Binding the small ribosomal subunit protein bS6 from an Omnitrophica bacterium at this site poses a problem of mixed chemistry. The surface consists largely of β-strands, where nonpolar and aromatic side chains lie among charged ones. A binder has to cover the former without stripping the latter of water and leaving them unpaired.

The target sequence is: MKKYEGMFIIKADLAKEGLEKTATQVQDIIKKQDGSLDNIKEWGKQKLAYPIKKHKEGVYYLIDFHIDTTAIAKIRRSFSLNESILRVLITEQA

The starting binder, a nanobody, is: QVKLQQSGGGLVQPGGSLRLSCAASESIEGEDILGWYRQAPGNQRELVATIFGGGSTLYADSVKGRFTISRDNAKNTVYLQMNNLEPGDTAVYYCNLYSFSSDDYLSRYWGQGTQVTVSS

Predicted starting complex, target first:
Amino acid sequence: MKKYEGMFIIKADLAKEGLEKTATQVQDIIKKQDGSLDNIKEWGKQKLAYPIKKHKEGVYYLIDFHIDTTAIAKIRRSFSLNESILRVLITEQA
Amino acid sequence: QVKLQQSGGGLVQPGGSLRLSCAASESIEGEDILGWYRQAPGNQRELVATIFGGGSTLYADSVKGRFTISRDNAKNTVYLQMNNLEPGDTAVYYCNLYSFSSDDYLSRYWGQGTQVTVSS
């Protein structure tokens, strides 16, 4: 188990319920791989430096979590299949 | 290996102003996210301000209207203009960089810290 920080940029044109569903799906993917969630920060809707998949804005979530390093590739694949997620960036924390 | 070199800070009277600077040793990319955090003795480090690659900003409620974050990518530098300072703003201030890569890798770097003391 190692500590990670994930930055999730989600489509900004979703209704409130769609944003909440996507945030829940992200959390569930981590939990399915026996990960534990430490902290969630909502940085809200922000302009992007350049469009991602033709979206000029994104909703930023930052999630601190613990998970087995071998699960990182699995959760990245699961996140990539979610049409509501524009970008996922993950770093190991010391 | 990005180094963040901070400057500015010091002792100031209530109501005064200071400008903090933080220069990166490497180019700041347009999508990179820069921020300022602070830590008072006995407290956890807290977010003060964030500036996103698209120019949007976030501020802690306690500093809204008094502090302004800005960035100059040509100089690889982020600034924090602090106006109308209060004793509660006394802390060590740290700049922070989220550095993005094309492979969806995120790196996080911290400056060395700059003391700000607001006291009469």

Residues are numbered sequentially along each chain, without an antibody numbering scheme, and all mutations are in the binder. Every structure and effect described here is computed, and none is measured. Each mutant is made from and compared with the working design, the best obtained up to that point.

## Mutant 1: position 33

The mutation p.Ile33Val shortens a CDR1 side chain that rests against the target's Met7, Trp43 and Tyr60. Predicted binding is essentially unchanged, and the starting sequence remains the working design. Valine only grazes Trp43, while binder Gly54 gains a backbone hydrogen bond with target Lys47. Either the lost packing is worth little or the new bond offsets it.

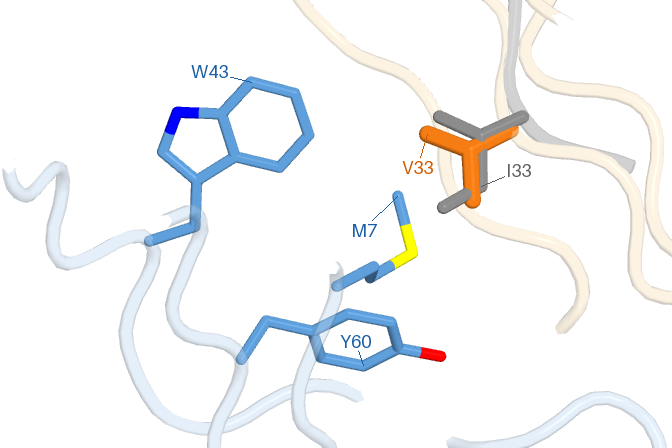
The p.Ile33Val site with target Met7, Trp43 and Tyr60, with the old side chain in gray, the new one in orange and target residues in blue. Only one of the repeated predictions is pictured each time, with dashes for its possible hydrogen bonds; a bond that most other predictions lack is treated as absent in the text.

## Mutant 2: positions 33, 56 and 105

In p.Ile33Val + p.Ser56Arg + p.Tyr105Leu, the same shortening joins two other mutations. Ser56 in CDR2 hydrogen-bonds to target Gln46 and the Lys47 backbone, and Tyr105 in CDR3 lightly brushes target Leu89, Ile90 and Thr91. The combination reduces predicted binding and is dropped.

Arg56 trades the serine's bonds for one to the target's Lys45 backbone and a salt bridge with Glu57. Leu105 lies against target Tyr4 and Ile90, and Val33 against Met7. Elsewhere, binder Glu31 and Ser101 lose their links to target Arg87. Since Val33 alone is neutral, suspicion falls on the other mutations, which cannot be separated.

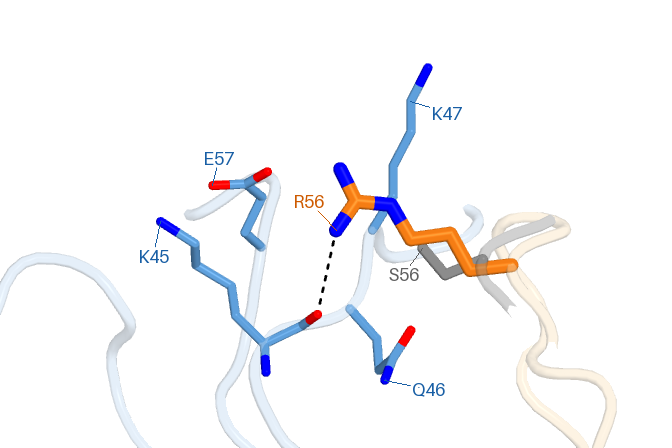
The p.Ser56Arg site with target Lys45, Gln46, Lys47 and Glu57.

## Mutant 3: position 98

Tyr98 in CDR3 hydrogen-bonds to target Glu5 and packs against Glu5, Met7, Trp43 and Leu62. With p.Tyr98Ser, predicted binding is greatly reduced, so tyrosine stays. Serine makes no lasting contact with the target. It keeps a hydroxyl group, but probably lacks both the reach to deliver it to Glu5 and the bulk to cover the neighboring nonpolar surface.

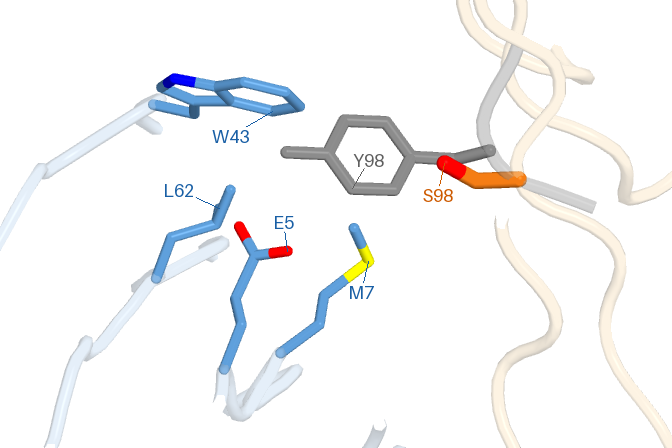
The p.Tyr98Ser site with target Glu5, Met7, Trp43 and Leu62.

## Mutant 4: position 100

The mutation p.Phe100Leu replaces a CDR3 ring that lies on the target's Met7 and Leu89. Predicted binding is improved, and this mutant becomes the working design. Leucine keeps the same partners, although binder Tyr98 loses contact with target Leu62. A branched aliphatic group may fit these side chains better than a flat ring, but the contacts alone do not explain the gain.

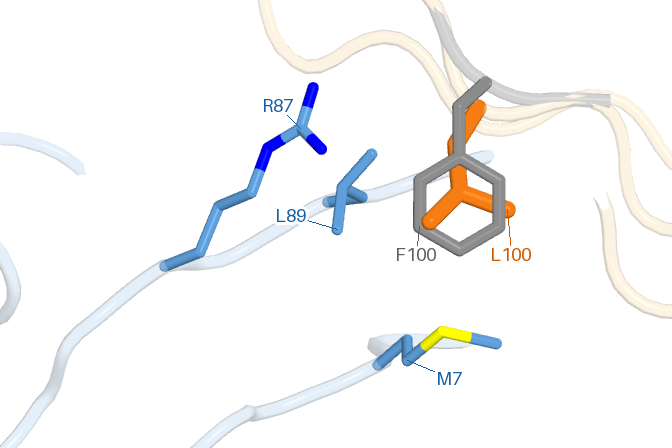
The p.Phe100Leu site with target Met7, Arg87 and Leu89.

## Mutant 5: positions 52, 102 and 106

Next comes p.Phe52Tyr + p.Ser102Gly + p.Leu106Trp. Phe52 in CDR2 sits against target Trp43, Gln46 and Tyr60. In CDR3, Ser102 skims target Arg87, while Leu106 packs against Met7, Leu89 and Thr91 and hydrogen-bonds to Thr91 through its backbone.

A large reduction in predicted binding follows, and the mutant is discarded. No reliable binding arrangement emerges, so new contacts cannot be described. Crowding by tryptophan, a buried tyrosine hydroxyl and a loop loosened by glycine are all possible causes.

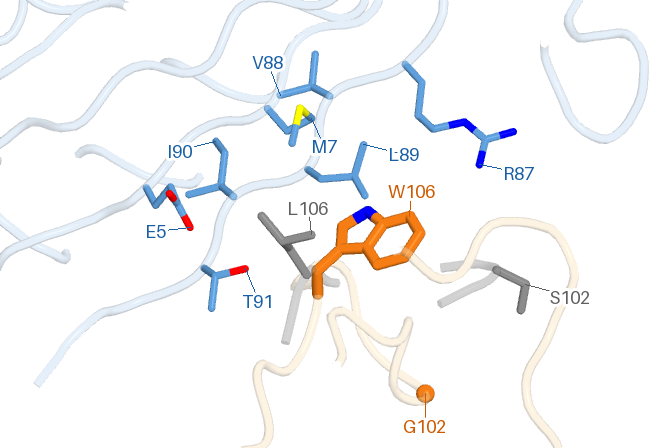
The p.Leu106Trp + p.Ser102Gly sites with target Glu5, Met7, Arg87, Val88, Leu89, Ile90 and Thr91.

## Mutant 6: positions 30, 101 and 108

The mutant p.Gly30Pro + p.Ser101Asn + p.Arg108Lys alters CDR1 and CDR3. Gly30 just reaches target Ala49, and the Ser101 backbone hydrogen-bonds to target Arg87. Arg108 forms a salt bridge with target Glu5 but also lies near the like-charged Lys41. Together the mutations improve predicted binding, and all are carried forward.

Pro30 and Asn101 keep their predecessors' contacts. Lys108 retains the salt bridge without the close approach to Lys41, and binder Tyr98 regains target Leu62. Less repulsion or a CDR1 stiffened by proline could be responsible, though neither is tested alone.

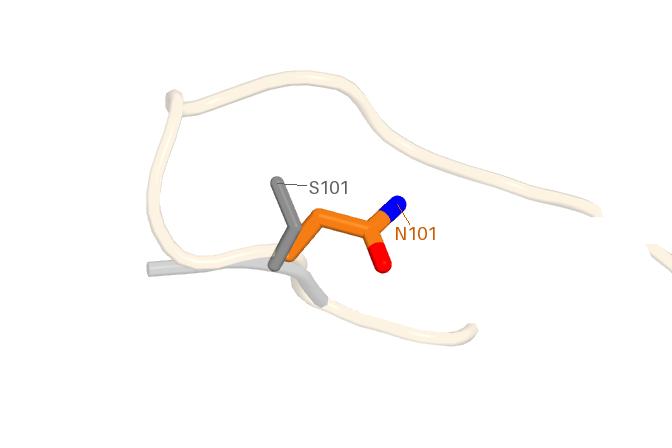
The p.Ser101Asn site, with no target residue near enough to be drawn.

## Mutant 7: position 108

With p.Lys108Leu, a nonpolar side chain replaces the lysine paired with target Glu5. Predicted binding is reduced, and lysine is retained. Leucine hardly reaches Glu5, and the CDR3 bonds around target Arg87 rearrange, with binder Asp104 losing its salt bridge. As both arginine and lysine pair with Glu5, the missing positive charge is the likely cause.

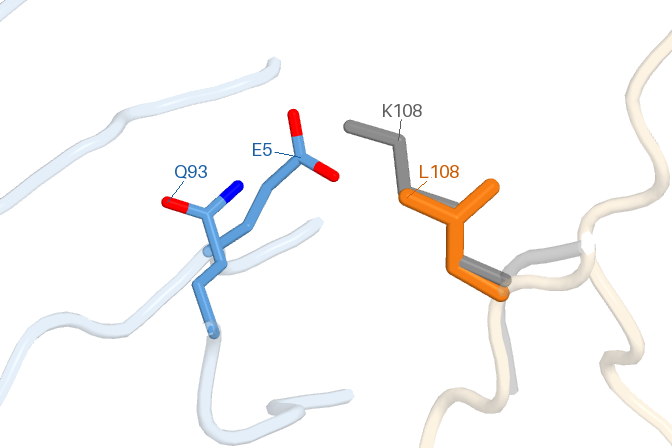
The p.Lys108Leu site with target Glu5 and Gln93.

## Mutant 8: position 101

The reversion p.Asn101Ser concerns a residue whose backbone hydrogen-bonds to target Arg87. It leaves predicted binding about the same, and the working design keeps asparagine. Serine makes only slight contact with Arg87 here. The gain in mutant 6 therefore probably owes more to Pro30, Lys108 or both.

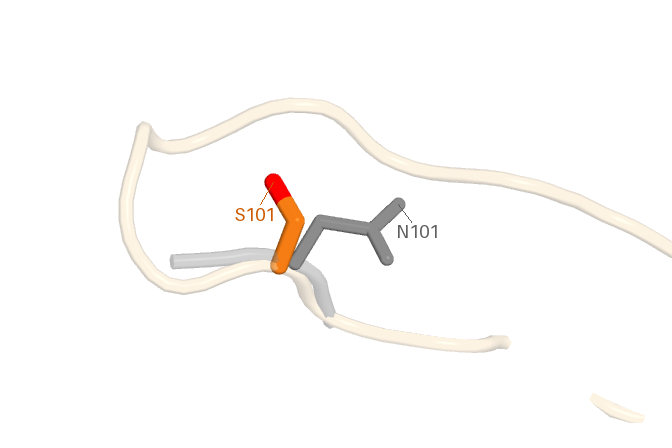
The p.Asn101Ser site, with no target residue within drawing range.

## Mutant 9: position 106

In the working design, Leu106 packs against target Met7, Leu89, Ile90 and Thr91, and its backbone hydrogen-bonds to Ile90 and Thr91. The mutation p.Leu106Ser reduces predicted binding and is not kept. Serine has no stable contact, and binder Leu100 comes away from target Met7. Because even the backbone bonds disappear, the leucine side chain seems to hold this part of the loop against the strand.

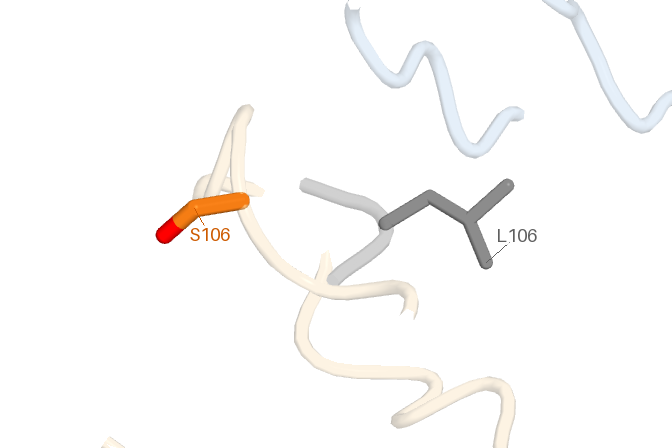
The p.Leu106Ser site, with the old binder laid onto the new pose and no target residue near enough to be drawn.

## Mutant 10: position 99

The mutation p.Ser99Arg falls on a CDR3 residue with no persistent target contact. Predicted binding is improved, and Arg99 enters the working design. Arginine makes no persistent contact either, so the interface offers no direct explanation. An effect on loop conformation or longer-range electrostatics is conceivable.

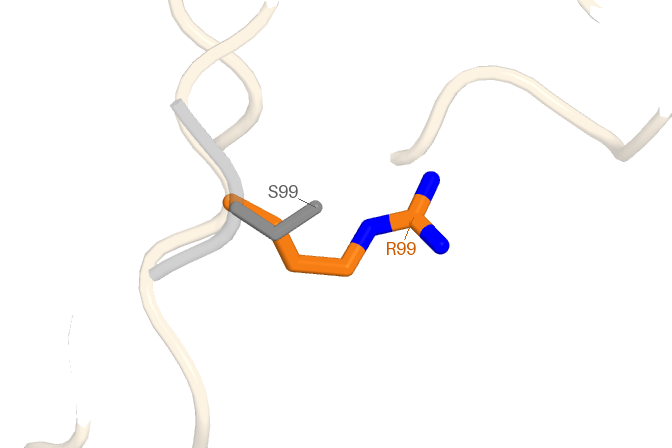
The p.Ser99Arg site, with no target residue close enough to appear.

## Mutant 11: position 53

Gly53 in CDR2 makes glancing contact with target Ala49, and p.Gly53Asp gives it an acidic side chain. The result is reduced predicted binding, so glycine remains. Aspartate packs against Ala49, but binder Ser56 loses its packing on target Gln46 and its bond to the Lys47 backbone. The added group may displace the loop while finding no charged partner.

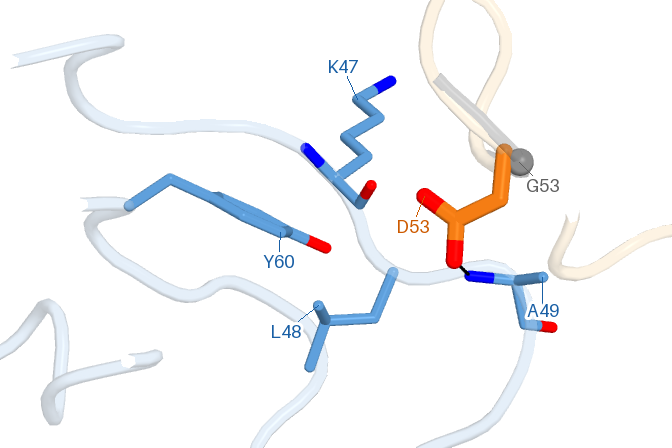
The p.Gly53Asp site with target Lys47, Leu48, Ala49 and Tyr60.

## Mutant 12: position 57

The mutation p.Thr57Ser removes a methyl group from a CDR2 residue that scarcely meets target Gln46. Predicted binding is effectively unaltered, and threonine stays. Serine is equally peripheral, suggesting that the methyl contributes little. Nearby, binder Ser56 stops packing against Gln46 and binder Gly54 gains a backbone bond with target Lys47.

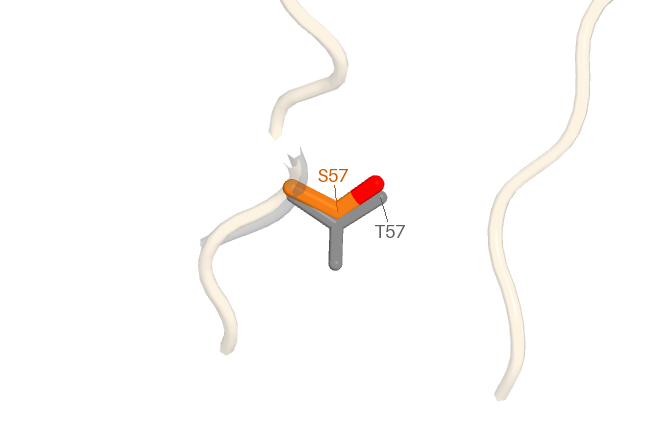
The p.Thr57Ser site, with no target residue near enough to be shown.

## Mutant 13: position 50

Thr50 in CDR2 rests on target Trp43. Under p.Thr50Ala, predicted binding shows no clear change, and the working design stands. Alanine loses the contact, while the backbone bond between binder Gly54 and target Lys47 appears again. Binder Phe52, Leu58 and Tyr98 still cover Trp43, which may make the threonine dispensable.

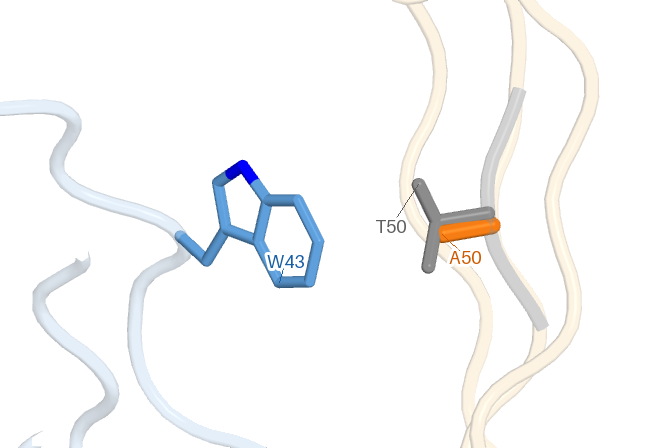
The p.Thr50Ala site with target Trp43.

## Mutant 14: positions 100, 101 and 106

The mutant p.Leu100Val + p.Asn101Tyr + p.Leu106Tyr changes both leucines that cover target Met7 and Leu89, along with the asparagine whose backbone binds Arg87. Predicted binding is sharply reduced, and none of these mutations is adopted.

Val100 keeps Leu89 but loses Met7, and Tyr101 finds no steady partner. Tyr106 preserves the leucine's packing partners and adds hydrogen bonds to target Glu5, against which binder Tyr98 no longer packs. Poorer coverage of Met7 and competition between tyrosines are plausible, unseparated causes.

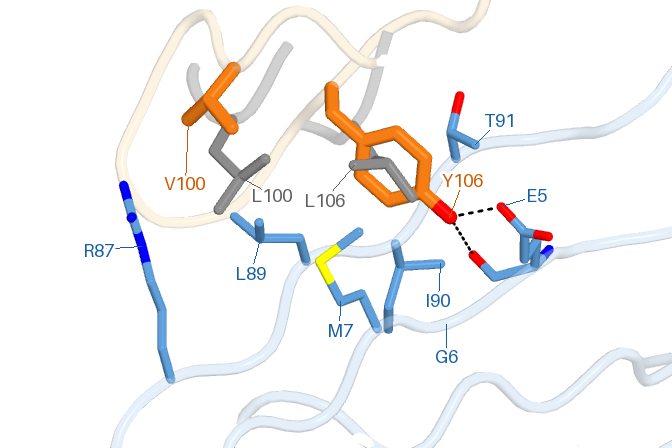
The p.Leu106Tyr + p.Leu100Val sites with target Glu5, Gly6, Met7, Arg87, Leu89, Ile90 and Thr91.

## Mutant 15: positions 58, 105 and 106

In p.Leu58His + p.Tyr105Val + p.Leu106Tyr, the residues replaced are Leu58, which lies on target Trp43, Tyr105, which now packs against and hydrogen-bonds to target Thr91, and Leu106, which spans Met7 and Leu89 to Thr91. This set reduces predicted binding and is put aside.

His58 keeps Trp43 and adds a bond to the target's Glu42 backbone, whereas Val105 makes only faint contacts. Tyr106 again bonds to Glu5, and Tyr98 again loses its packing there. The recurrence hints at interference between them, although Tyr106 is never tested alone.

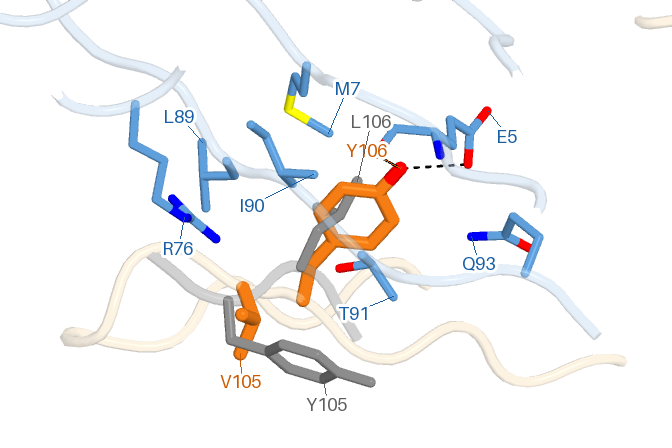
The p.Leu106Tyr + p.Tyr105Val sites with target Glu5, Met7, Arg76, Leu89, Ile90, Thr91 and Gln93.

## Mutant 16: position 106

The mutation p.Leu106His substitutes a polar ring for the leucine lying across target Met7, Leu89, Ile90 and Thr91. Predicted binding is reduced, so leucine is kept. Like serine, histidine holds no lasting contact, and binder Leu100 loses target Met7. Binder Glu31 also loses its salt bridge with target Arg87. Size alone appears insufficient here, and nonpolar character and shape probably matter too.

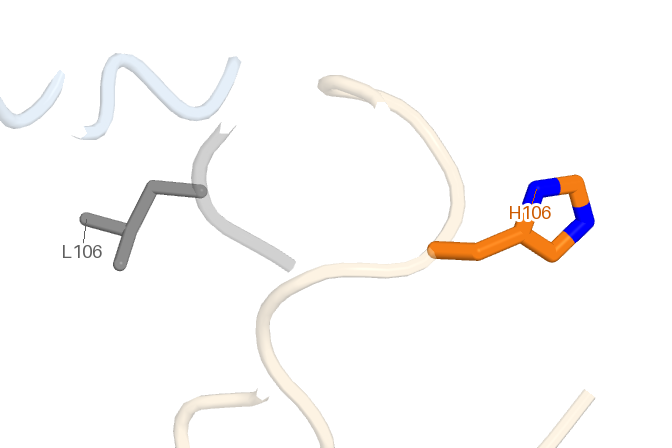
The p.Leu106His site, with the old binder laid onto the new pose and no target residue within drawing range.

## Mutant 17: position 33

Here p.Ile33Val is made in the current working design, where Ile33 contacts target Met7 and Tyr60. Predicted binding is unchanged, and isoleucine is retained. As in mutant 1, valine merely brushes target Trp43 and binder Gly54 bonds to the target's Lys47 backbone. The tolerance thus holds in both backgrounds.

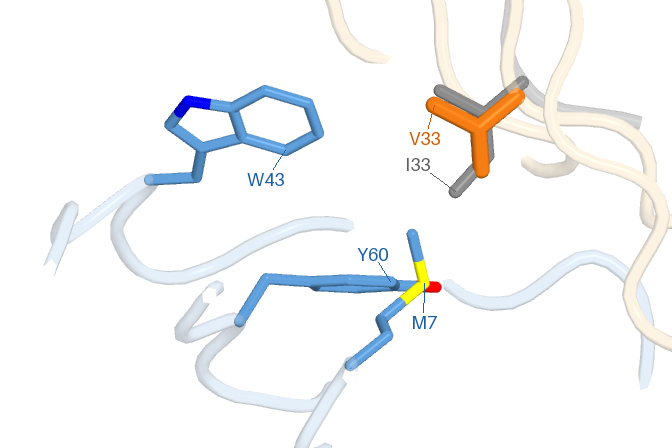
The p.Ile33Val site with target Met7, Trp43 and Tyr60.

## The resulting design and its site

The best design overall is mutant 10, which differs from the start by p.Gly30Pro + p.Ser99Arg + p.Phe100Leu + p.Ser101Asn + p.Arg108Lys. Its predicted binding is greatly improved, and its interface is modelled with confidence.

Its sequence is: QVKLQQSGGGLVQPGGSLRLSCAASESIEPEDILGWYRQAPGNQRELVATIFGGGSTLYADSVKGRFTISRDNAKNTVYLQMNNLEPGDTAVYYCNLYRLNSDDYLSKYWGQGTQVTVSS

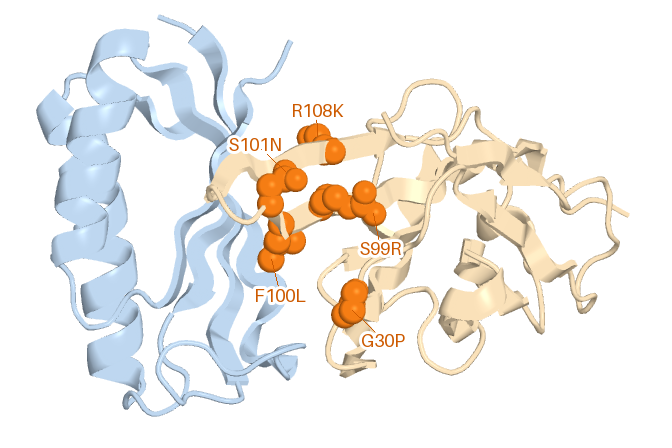
The whole final complex, with the target in pale blue, the binder in pale orange and side chains that differ from the start as orange spheres.

The predictions favor a binder whose CDR3 covers the target's nonpolar patch and satisfies the charges beside it. Tyrosine at binder position 98 spans target Met7, Trp43 and Leu62 while bonding to Glu5. Leucines at 100 and 106 cover Met7 and Leu89, and position 108 needs a positive charge for Glu5. Arg99 is favored for reasons the contacts do not reveal. Binder Glu31 and Asp104 pair with target Arg87, Pro30 lies on Tyr50, and Phe52 and Leu58 cover Trp43, although these roles are not individually tested. Conservative changes or shortening are tolerated at binder positions 33, 50, 57 and 101.

The predictions disfavor shrinking Tyr98 to serine, placing a polar residue at 106, removing the charge at 108 and replacing Gly53 with aspartate. Large aromatic residues at 106 also warrant caution, though that evidence comes only from combined mutations.